The target is a 2Fe-2S ferredoxin-type domain-containing protein from Bacillales, or possibly one domain of it. Its site combines a lysine-rich helical stretch with neighbouring strands and loops.

Target sequence: MGLVQNQNKLEIQPIKGKLLLDAALQQGQDLKFKCRKGTCGVCTVKIEEGASHLHPPNDKEKKKLKMALNQGYRLACQSMIQ

Starting antibody Fv: VH: QVQLQESGPGLVKPSETLSLTCTVSGGSVSDGSVDWGWIRQPPGKGLEWIGSIYNRESTDYNPSLKSRVTISVDTSKNQFSLKMNSMTAADTAVYYCARIDNYEISGPDFHFVDALAYWGQGTLVTVSS VL: QSALTQPPSVSGAPGQRVAISCTGSSANNLEIHPVHWYQQLPRTAPKLLIYGNTYRPSGVPDRFSGSQSGTSASLVITGLQPEDEADYFCQSDDEDLDAPVFGTGTKVTVL

The two are predicted to dock like this:
């Protein structure tokens, strides 16, 4: 999967059943985050490639990101890999 | 330009239900890019968030008020409303409606923040026998 | 009742600099959640002054600035003017609810 955070490209192998943040950290990717609760938005990433590996956005992502979801943004701490 | 106007009774008896309406002009209550909120301020005191509504139907409420508060939207009138049951003297306050905008922050940490961008003028609600 | 802590009042002469602090509690970590500031002129509704710690909406003079460091945030007014006499509130979010939490408010007096 290809992601961008603050112009930094991240590449992550999808791991079924893991949160995108956890998969990124396990694979040594420098994904910025703070709350892990879907409330601060620091873990926002743009999905450049592999969006089909993720479950649809949850309620916290819909509340925090709103229309940015249509532009491929997700909360890494809330996005579950399928 | 978006404008918000509260309307409703200025006087409510103890134990009765407050019903306030916010009329939106220059924008739509169905706008998926914003949220709509109610805030109150007792005279001479600070601000308290009551609750918010987004996507026309999803609500979040202040836990201290949750059991007696309902916020709803009427898209045909371009309005959103507050109902608060079981009013007491402690509920005497100026009540504001507001639009909550989502701002994109471009900096070292990229993220989105929500702030109360537009406020109504406020309406005083007094709870008295 | 968890509010962000602000001093009750600050004062300055015209042209001076005043600063207003905003301190979070254990439930409102300002290192994690951004701080917004509102100006409330006498007998009026609050107006958004600063969002996301440091950003000014269109129409807000650049003599208003915000910052955040550690568990504290600050609003600074430089070139203090008589029309700046107002109440100022900080606001952040509850970490668990993503819900607004306001500061206790600061009255700015222009001498």
């Amino acid at each position: 999967m290809g992601l961008v955070q603050n112009q930094n490209k991240l590449e992550i192998q999808p791991i079924k059943g893991k949160l995108l943040l956890d998969a990124a950290l396990q694979q040594g990717q420098d994904l910025k985050f703070k709350c892990r609760k879907g409330t601060c938005g620091v873990c926002t990433v743009k999905i450049e490639e592999g969006a089909s590996h993720l479950h649809p956005p949850n309620d916290k992502e819909k509340k925090k990101l709103k229309m940015a979801l249509n532009q491929g943004y997700r909360l890494a701490c809330q996005s579950m890999i399928q | 330009q978006v404008q918000l106007q509260e309307s409703g009774p200025g006087l409510v008896k103890p134990s009765e239900t407050l019903s306030l309406t916010c009329t939106v002009s220059g924008g739509s209550v169905s706008d998926g890019s914003v949220d709509w909120g109610w805030i109150r301020q007792p005279p001479g005191k600070g601000l308290e968030w009551i609750g918010s509504i987004y996507n026309r139907e999803s609500t979040d409420y202040n836990p201290s008020l949750k059991s007696r508060v309902t916020i709803s939207v009427d898209t045909s009138k371009n309005q959103f409303s507050l109902k608060m049951n079981s009013m007491t003297a402690a509920d005497t306050a100026v009540y504001y409606c507001a639009r909550i905008d989502n701002y994109e922050i471009s900096g070292p940490d990229f993220h989105f923040v929500d702030a109360l961008a537009y406020w109504g003028q406020g309406t005083l609600v007094t709870v008295s026998s | 009742q968890s509010a962000l802590t602000q001093p009750p009042s600050v004062s300055g002469a015209p042209g001076q600099r005043v600063a207003i602090s905003c301190t979070g509690s254990s439930a409102n970590n300002l290192e994690i959640h951004p701080v917004h500031w509102y100006q409330q002129l006498p007998r009026t509704a609050p107006k958004l002054l600063i969002y996301g710690n440091t950003y000014r909406p269109s129409g807000v003079p650049d003599r208003f600035s915000g910052s955040q460091s550690g568990t504290s945030a600050s609003l600074v007014i430089t070139g203090l003017q008589p029309e700046d006499e107002a109440d100022y509130f900080c606001q952040s979010d509850d970490e668990d609810l993503d819900a607004p939490v306001f500061g206790t408010g600061t009255k700015v007096t222009v001498l």

Numbering is sequential along each chain; binder residues carry VH or VL, and unprefixed residues are the target's. All structures and effects come from computational prediction of the interface, not from measurement. The starting Fv serves as the current lead until a design improves on it.

VH V34E/VH F110N/VL D98Q is predicted to impair binding severely. In the current lead, VH V34 grazes K66, VH F110 rests against N6, T44 and Y73, and VL D98 forms a salt bridge with K64. The variant cannot be placed reliably, so the cost of losing an aromatic ring and a charge pair is only an inference.

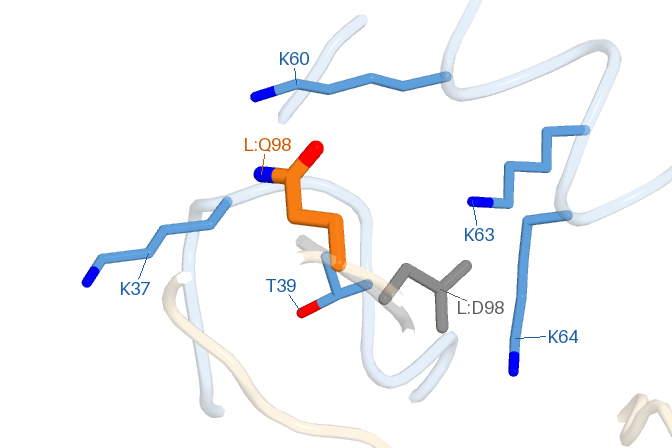
VL D98Q near K37, T39, K63 and K64, with the old side chain gray, the new one orange and target residues blue. Throughout, dashed lines are the polar contacts of just the one model drawn; some don't hold up in repeat predictions, and the text doesn't count them.

VH D109S/VH F112T is far less likely to bind, by the model. Of these CDR-H3 residues, VH D109 makes only marginal contact, whereas VH F112 lies against T44, L65 and A68. Threonine is probably too small and polar for that patch, although no dependable structure emerges.

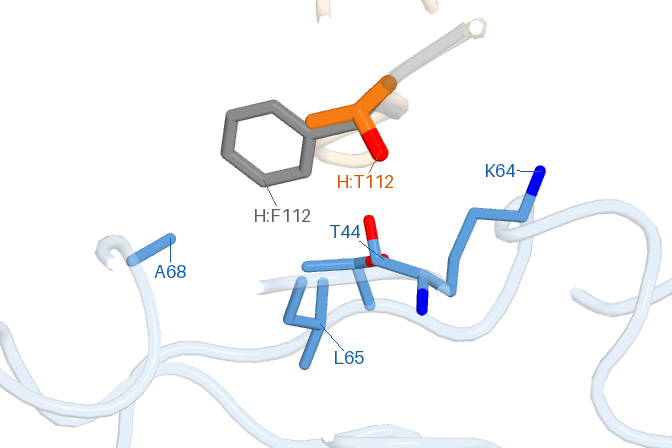
VH F112T, overlaid on the earlier design's pose, with T44, L65 and A68.

Predicted affinity is much lower for VH S33Q/VH F112L. The CDR-H1 glutamine reaches M67, but the leucine keeps only L65 of the ring's three partners, and salt bridges from VH D114 to K64 and VL E95 to K37 disappear. Hydrophobicity alone may not replace the ring's breadth.

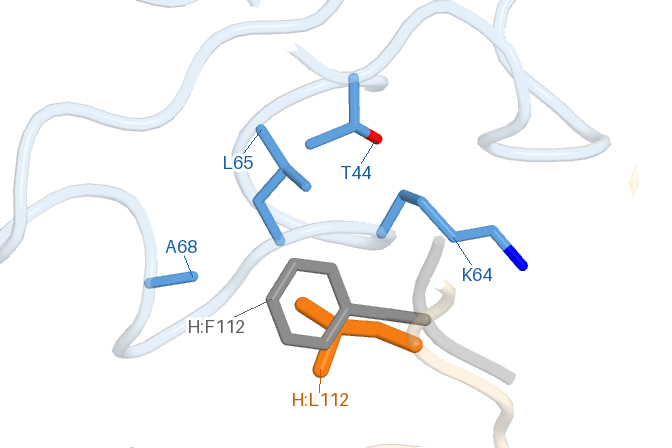
VH F112L beside T44, L65 and A68.

VH P108F/VL I32A is predicted to bind more weakly. The backbone hydrogen bond from VH P108 to N6 is lost, the shortened CDR-L1 side chain gives up C35, and the binder shifts. VH F110 also loses its bond to N6, suggesting that proline helps shape this part of CDR-H3.

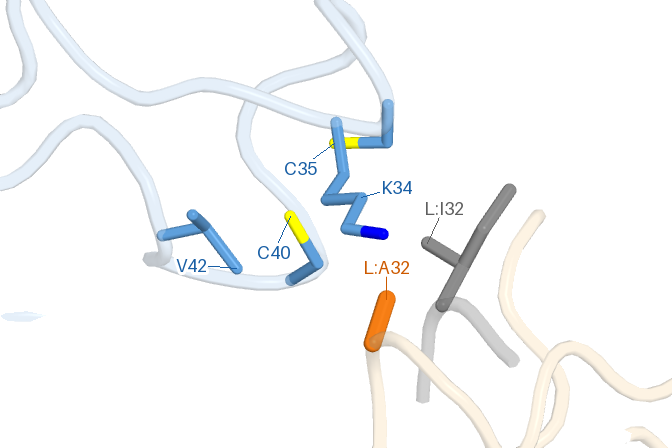
VL I32A with K34, C35 and C40.

The combination VH D35W/VH P108T/VL D98Q is predicted to be harmful. Tryptophan lies against K66 but cannot replace the aspartate's salt bridge, threonine lacks the backbone bond to N6, and glutamine retains T39 while releasing K63 and K64. Removing two acids plausibly weakens the match to the basic helix.

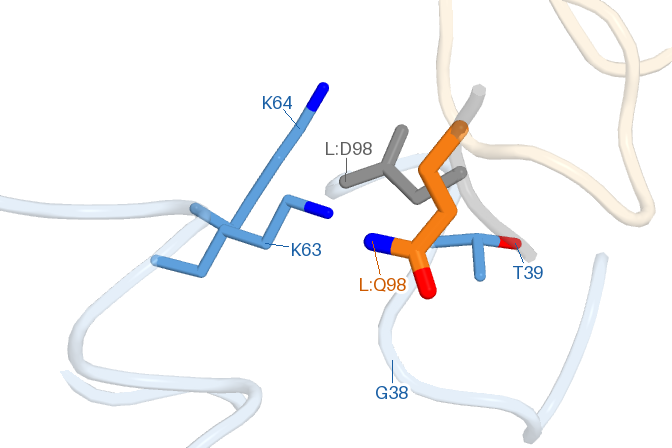
VL D98Q with T39, K63 and K64.

With VH V34I/VH E104D, predicted affinity is lower. The original residues only brush K66 and Y73, respectively, and their replacements make no stable contact. The binder moves and loses two backbone bonds to N6, but the local contacts do not explain why such conservative swaps should displace it.

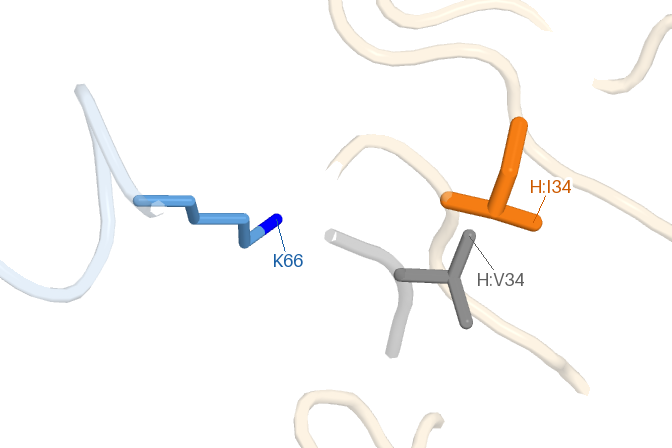
VH V34I and K66.

VH F112Y/VL D96W is predicted to bind far more weakly. It adds a hydroxyl to the ring facing T44, L65 and A68, and removes a CDR-L3 acid paired with K37. Either swap could be responsible, and the modelled complex is too uncertain to show new contacts.

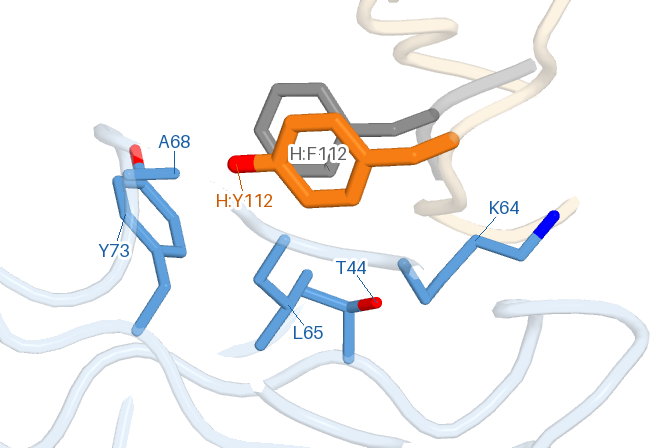
VH F112Y, overlaid on the earlier design's pose, with T44, L65, A68 and Y73.

By the model, VL E95S/VL D96A is less likely to bind. Both CDR-L3 acids pair with K37 in the current lead, and VL E95 also bonds to T39 through its backbone. Serine merely skims T39 and alanine has no lasting partner, consistent with this target loop favoring negative charge.

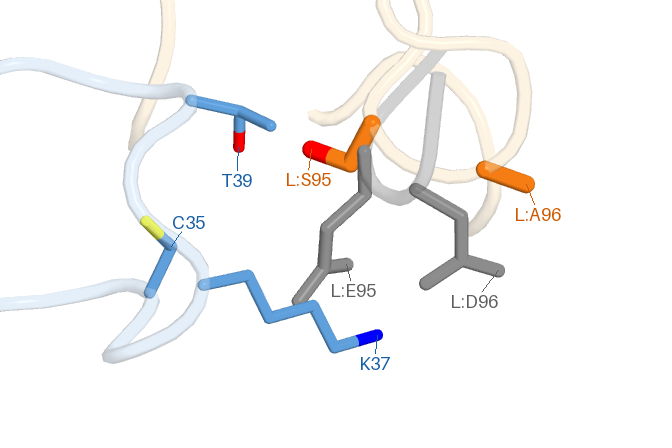
VL E95S/VL D96A near C35, K37 and T39.

VH F112L/VL I32L is predicted to impair binding. VH L112 again holds L65 without T44 or A68, while VL L32 keeps K34 and C40 but loses C35. Both swaps preserve nonpolar character, so shape is the likelier problem.

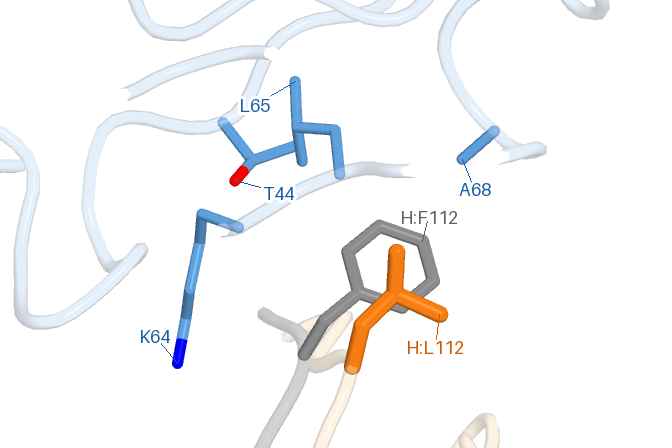
VH F112L with T44, K64, L65 and A68.

VH N102L/VL H33Y is predicted to bind more tightly and becomes the current lead. In CDR-H3, leucine trades asparagine's hydrogen bond to the K64 backbone for contact with L65, while still touching K66. In CDR-L1, tyrosine preserves packing against T39 and C40 and adds a hydrogen bond to T39. The nonpolar contact, the new bond or both may account for the gain.

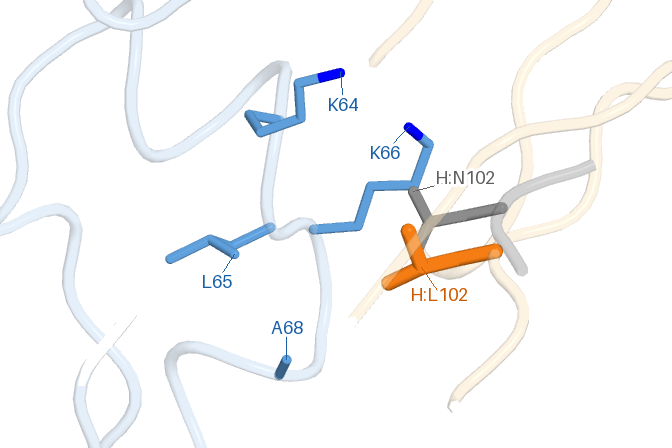
VH N102L beside K64, L65 and K66.

Predicted affinity is lower after VH F112W/VL D98G. Tryptophan retains L65, A68 and Y73 but misses T44. Glycine gives up the salt bridges that VL D98 now makes with K60 and K63, and new contacts from neighbouring CDR-L3 residues apparently fail to compensate.

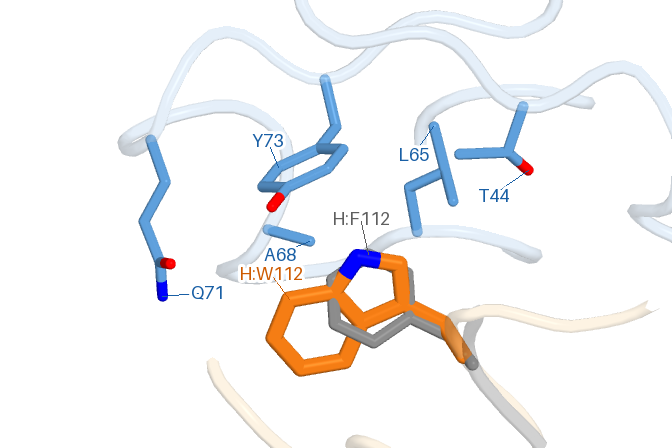
VH F112W among T44, L65, A68 and Y73.

VH D35E/VH N55L/VL E31Y is predicted to improve binding, and all three swaps are carried forward. The CDR-H1 glutamate pairs with both K63 and K66, where the shorter aspartate reaches only K66. VL Y31 keeps the backbone bond to K34 and adds packing against it, while VH L55 loses a faint contact with K62. Longer reach toward the lysines is a plausible benefit, though it is not isolated.

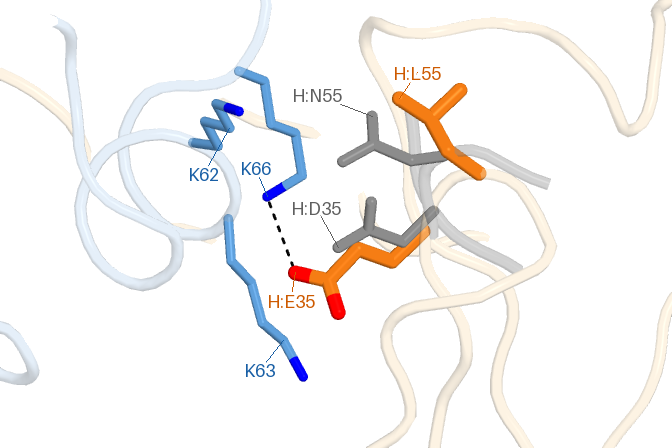
VH D35E/VH N55L with K62, K63 and K66.

The design with VH G32S/VH Y54S is predicted to bind more weakly. VH S32 remains peripheral, near M67. In CDR-H2, replacing tyrosine with serine removes packing against K63 and K66, whose long aliphatic stems probably suit a broad ring.

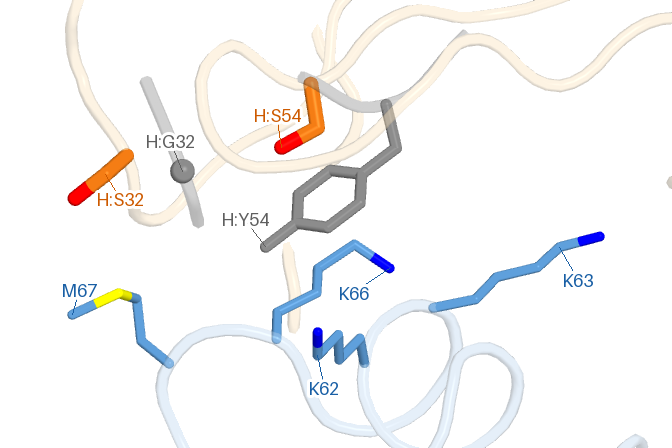
VH G32S/VH Y54S near K62, K63, K66 and M67.

VH H111R/VH F112H/VL D93E is predicted to be very harmful. Arginine abandons the histidine's packing against T44 and hydrogen bond to Y73, turning toward C40, G41 and V42. VH H112 loses T44 and brings a polar ring to L65 and A68. Neither acid at VL 93 engages the target steadily, which points toward the CDR-H3 swaps.

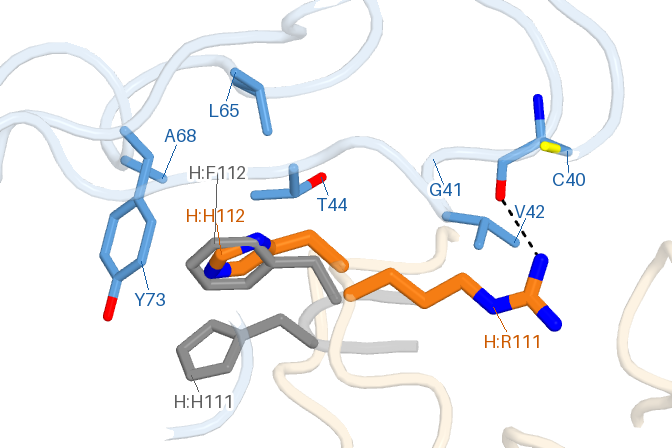
VH H111R/VH F112H with C40, V42, T44, L65 and Y73.

VH E35D/VH R56G/VL Y33H is less likely to bind, by the model. Aspartate pairs with K66 but no longer K63, histidine keeps C40 but loses T39, and VH 56 has no regular partner either way. The two reversions support a role for the longer acid or the tyrosine without separating them.

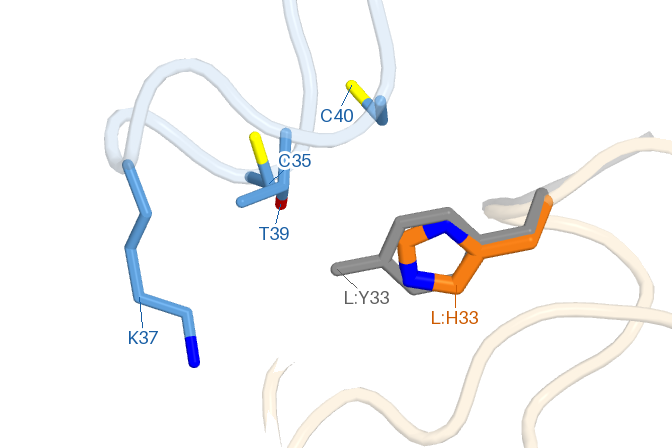
VL Y33H beside C35, K37, T39 and C40.

Predicted affinity is higher for VH D109L/VL T54S, which becomes the current lead. Where aspartate only grazes K34 and V42, leucine settles against K32 and V42. In CDR-H2, VH Y54 gains a hydrogen bond to the K62 backbone and VH S58 gains one to K63. VL 54 makes no stable contact before or after, so the leucine's nonpolar packing is the likelier contributor, though the swaps are not tested apart.

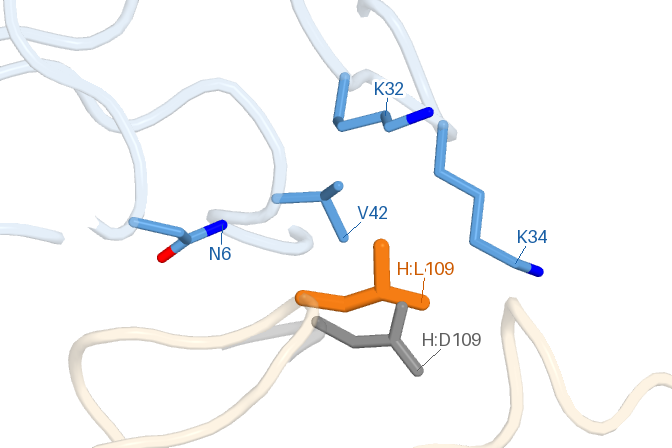
VH D109L with N6, K32, K34 and V42.

VH E35S/VL I32F is predicted to impair binding. Serine forfeits the salt bridge to K66, and both new CDR-H2 hydrogen bonds vanish. Phenylalanine reaches K34 from a position that is disengaged in the current lead, and VH L55 gains packing along the helix, but these additions appear insufficient.

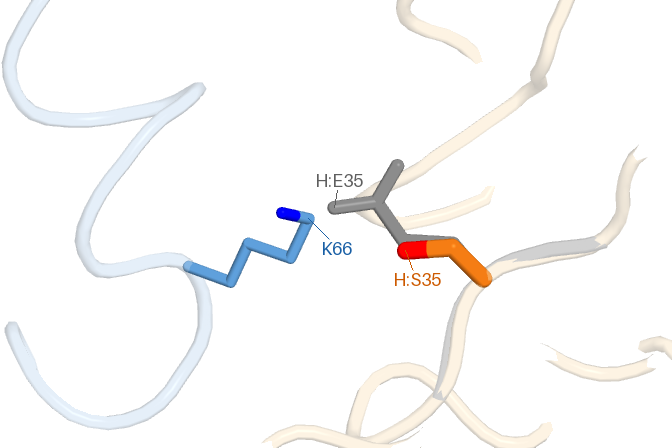
VH E35S and K66, with the old binder overlaid on the new pose.

The best design overall combines VH D35E/N55L/N102L/D109L with VL E31Y/H33Y/T54S and is predicted to bind far more tightly than the starting Fv.

Its sequence: VH: QVQLQESGPGLVKPSETLSLTCTVSGGSVSDGSVEWGWIRQPPGKGLEWIGSIYLRESTDYNPSLKSRVTISVDTSKNQFSLKMNSMTAADTAVYYCARIDLYEISGPLFHFVDALAYWGQGTLVTVSS VL: QSALTQPPSVSGAPGQRVAISCTGSSANNLYIYPVHWYQQLPRTAPKLLIYGNSYRPSGVPDRFSGSQSGTSASLVITGLQPEDEADYFCQSDDEDLDAPVFGTGTKVTVL

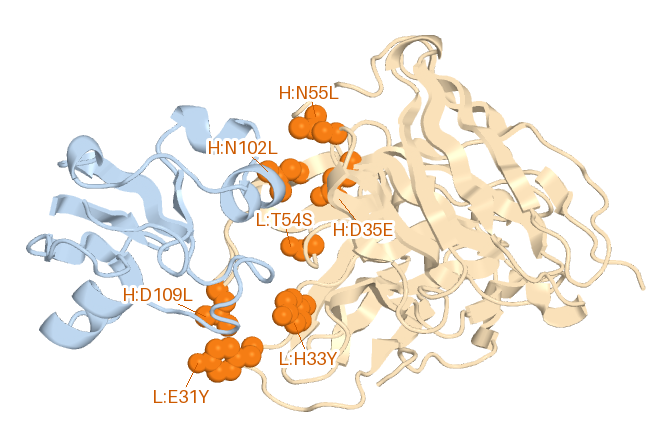
The whole final complex, with the target pale blue, the binder pale orange and side chains that differ from the start as orange spheres.

The predictions favor a largely nonpolar CDR-H3 surrounded by acids that meet the target's lysines. At the centre, VH F112 covers T44, L65, A68 and Y73; every design replacing it fares worse, although each also carries other swaps. Around it, the preferred arrangement has leucine at VH 102 against L65, leucine at VH 109 and phenylalanine at VH 110 against V42, VH H111 bonded to Y73, and the VH P108 backbone bonded to N6.

Along the helix, the predictions favor glutamate at VH 35 for K66 and an aromatic ring at VH 54, with VH D60 and VH D114 pairing with K63 and K64. At the target's loop, VL E95 and VL D98 finish paired with K34 and K37. Tyrosines at VL 31 and VL 33 accompany gains but are not among the main final contacts. The changes to avoid are neutralizing the acids at VH 35 or in CDR-L3, resizing or polarizing VH F112, replacing VH P108 and truncating VH Y54.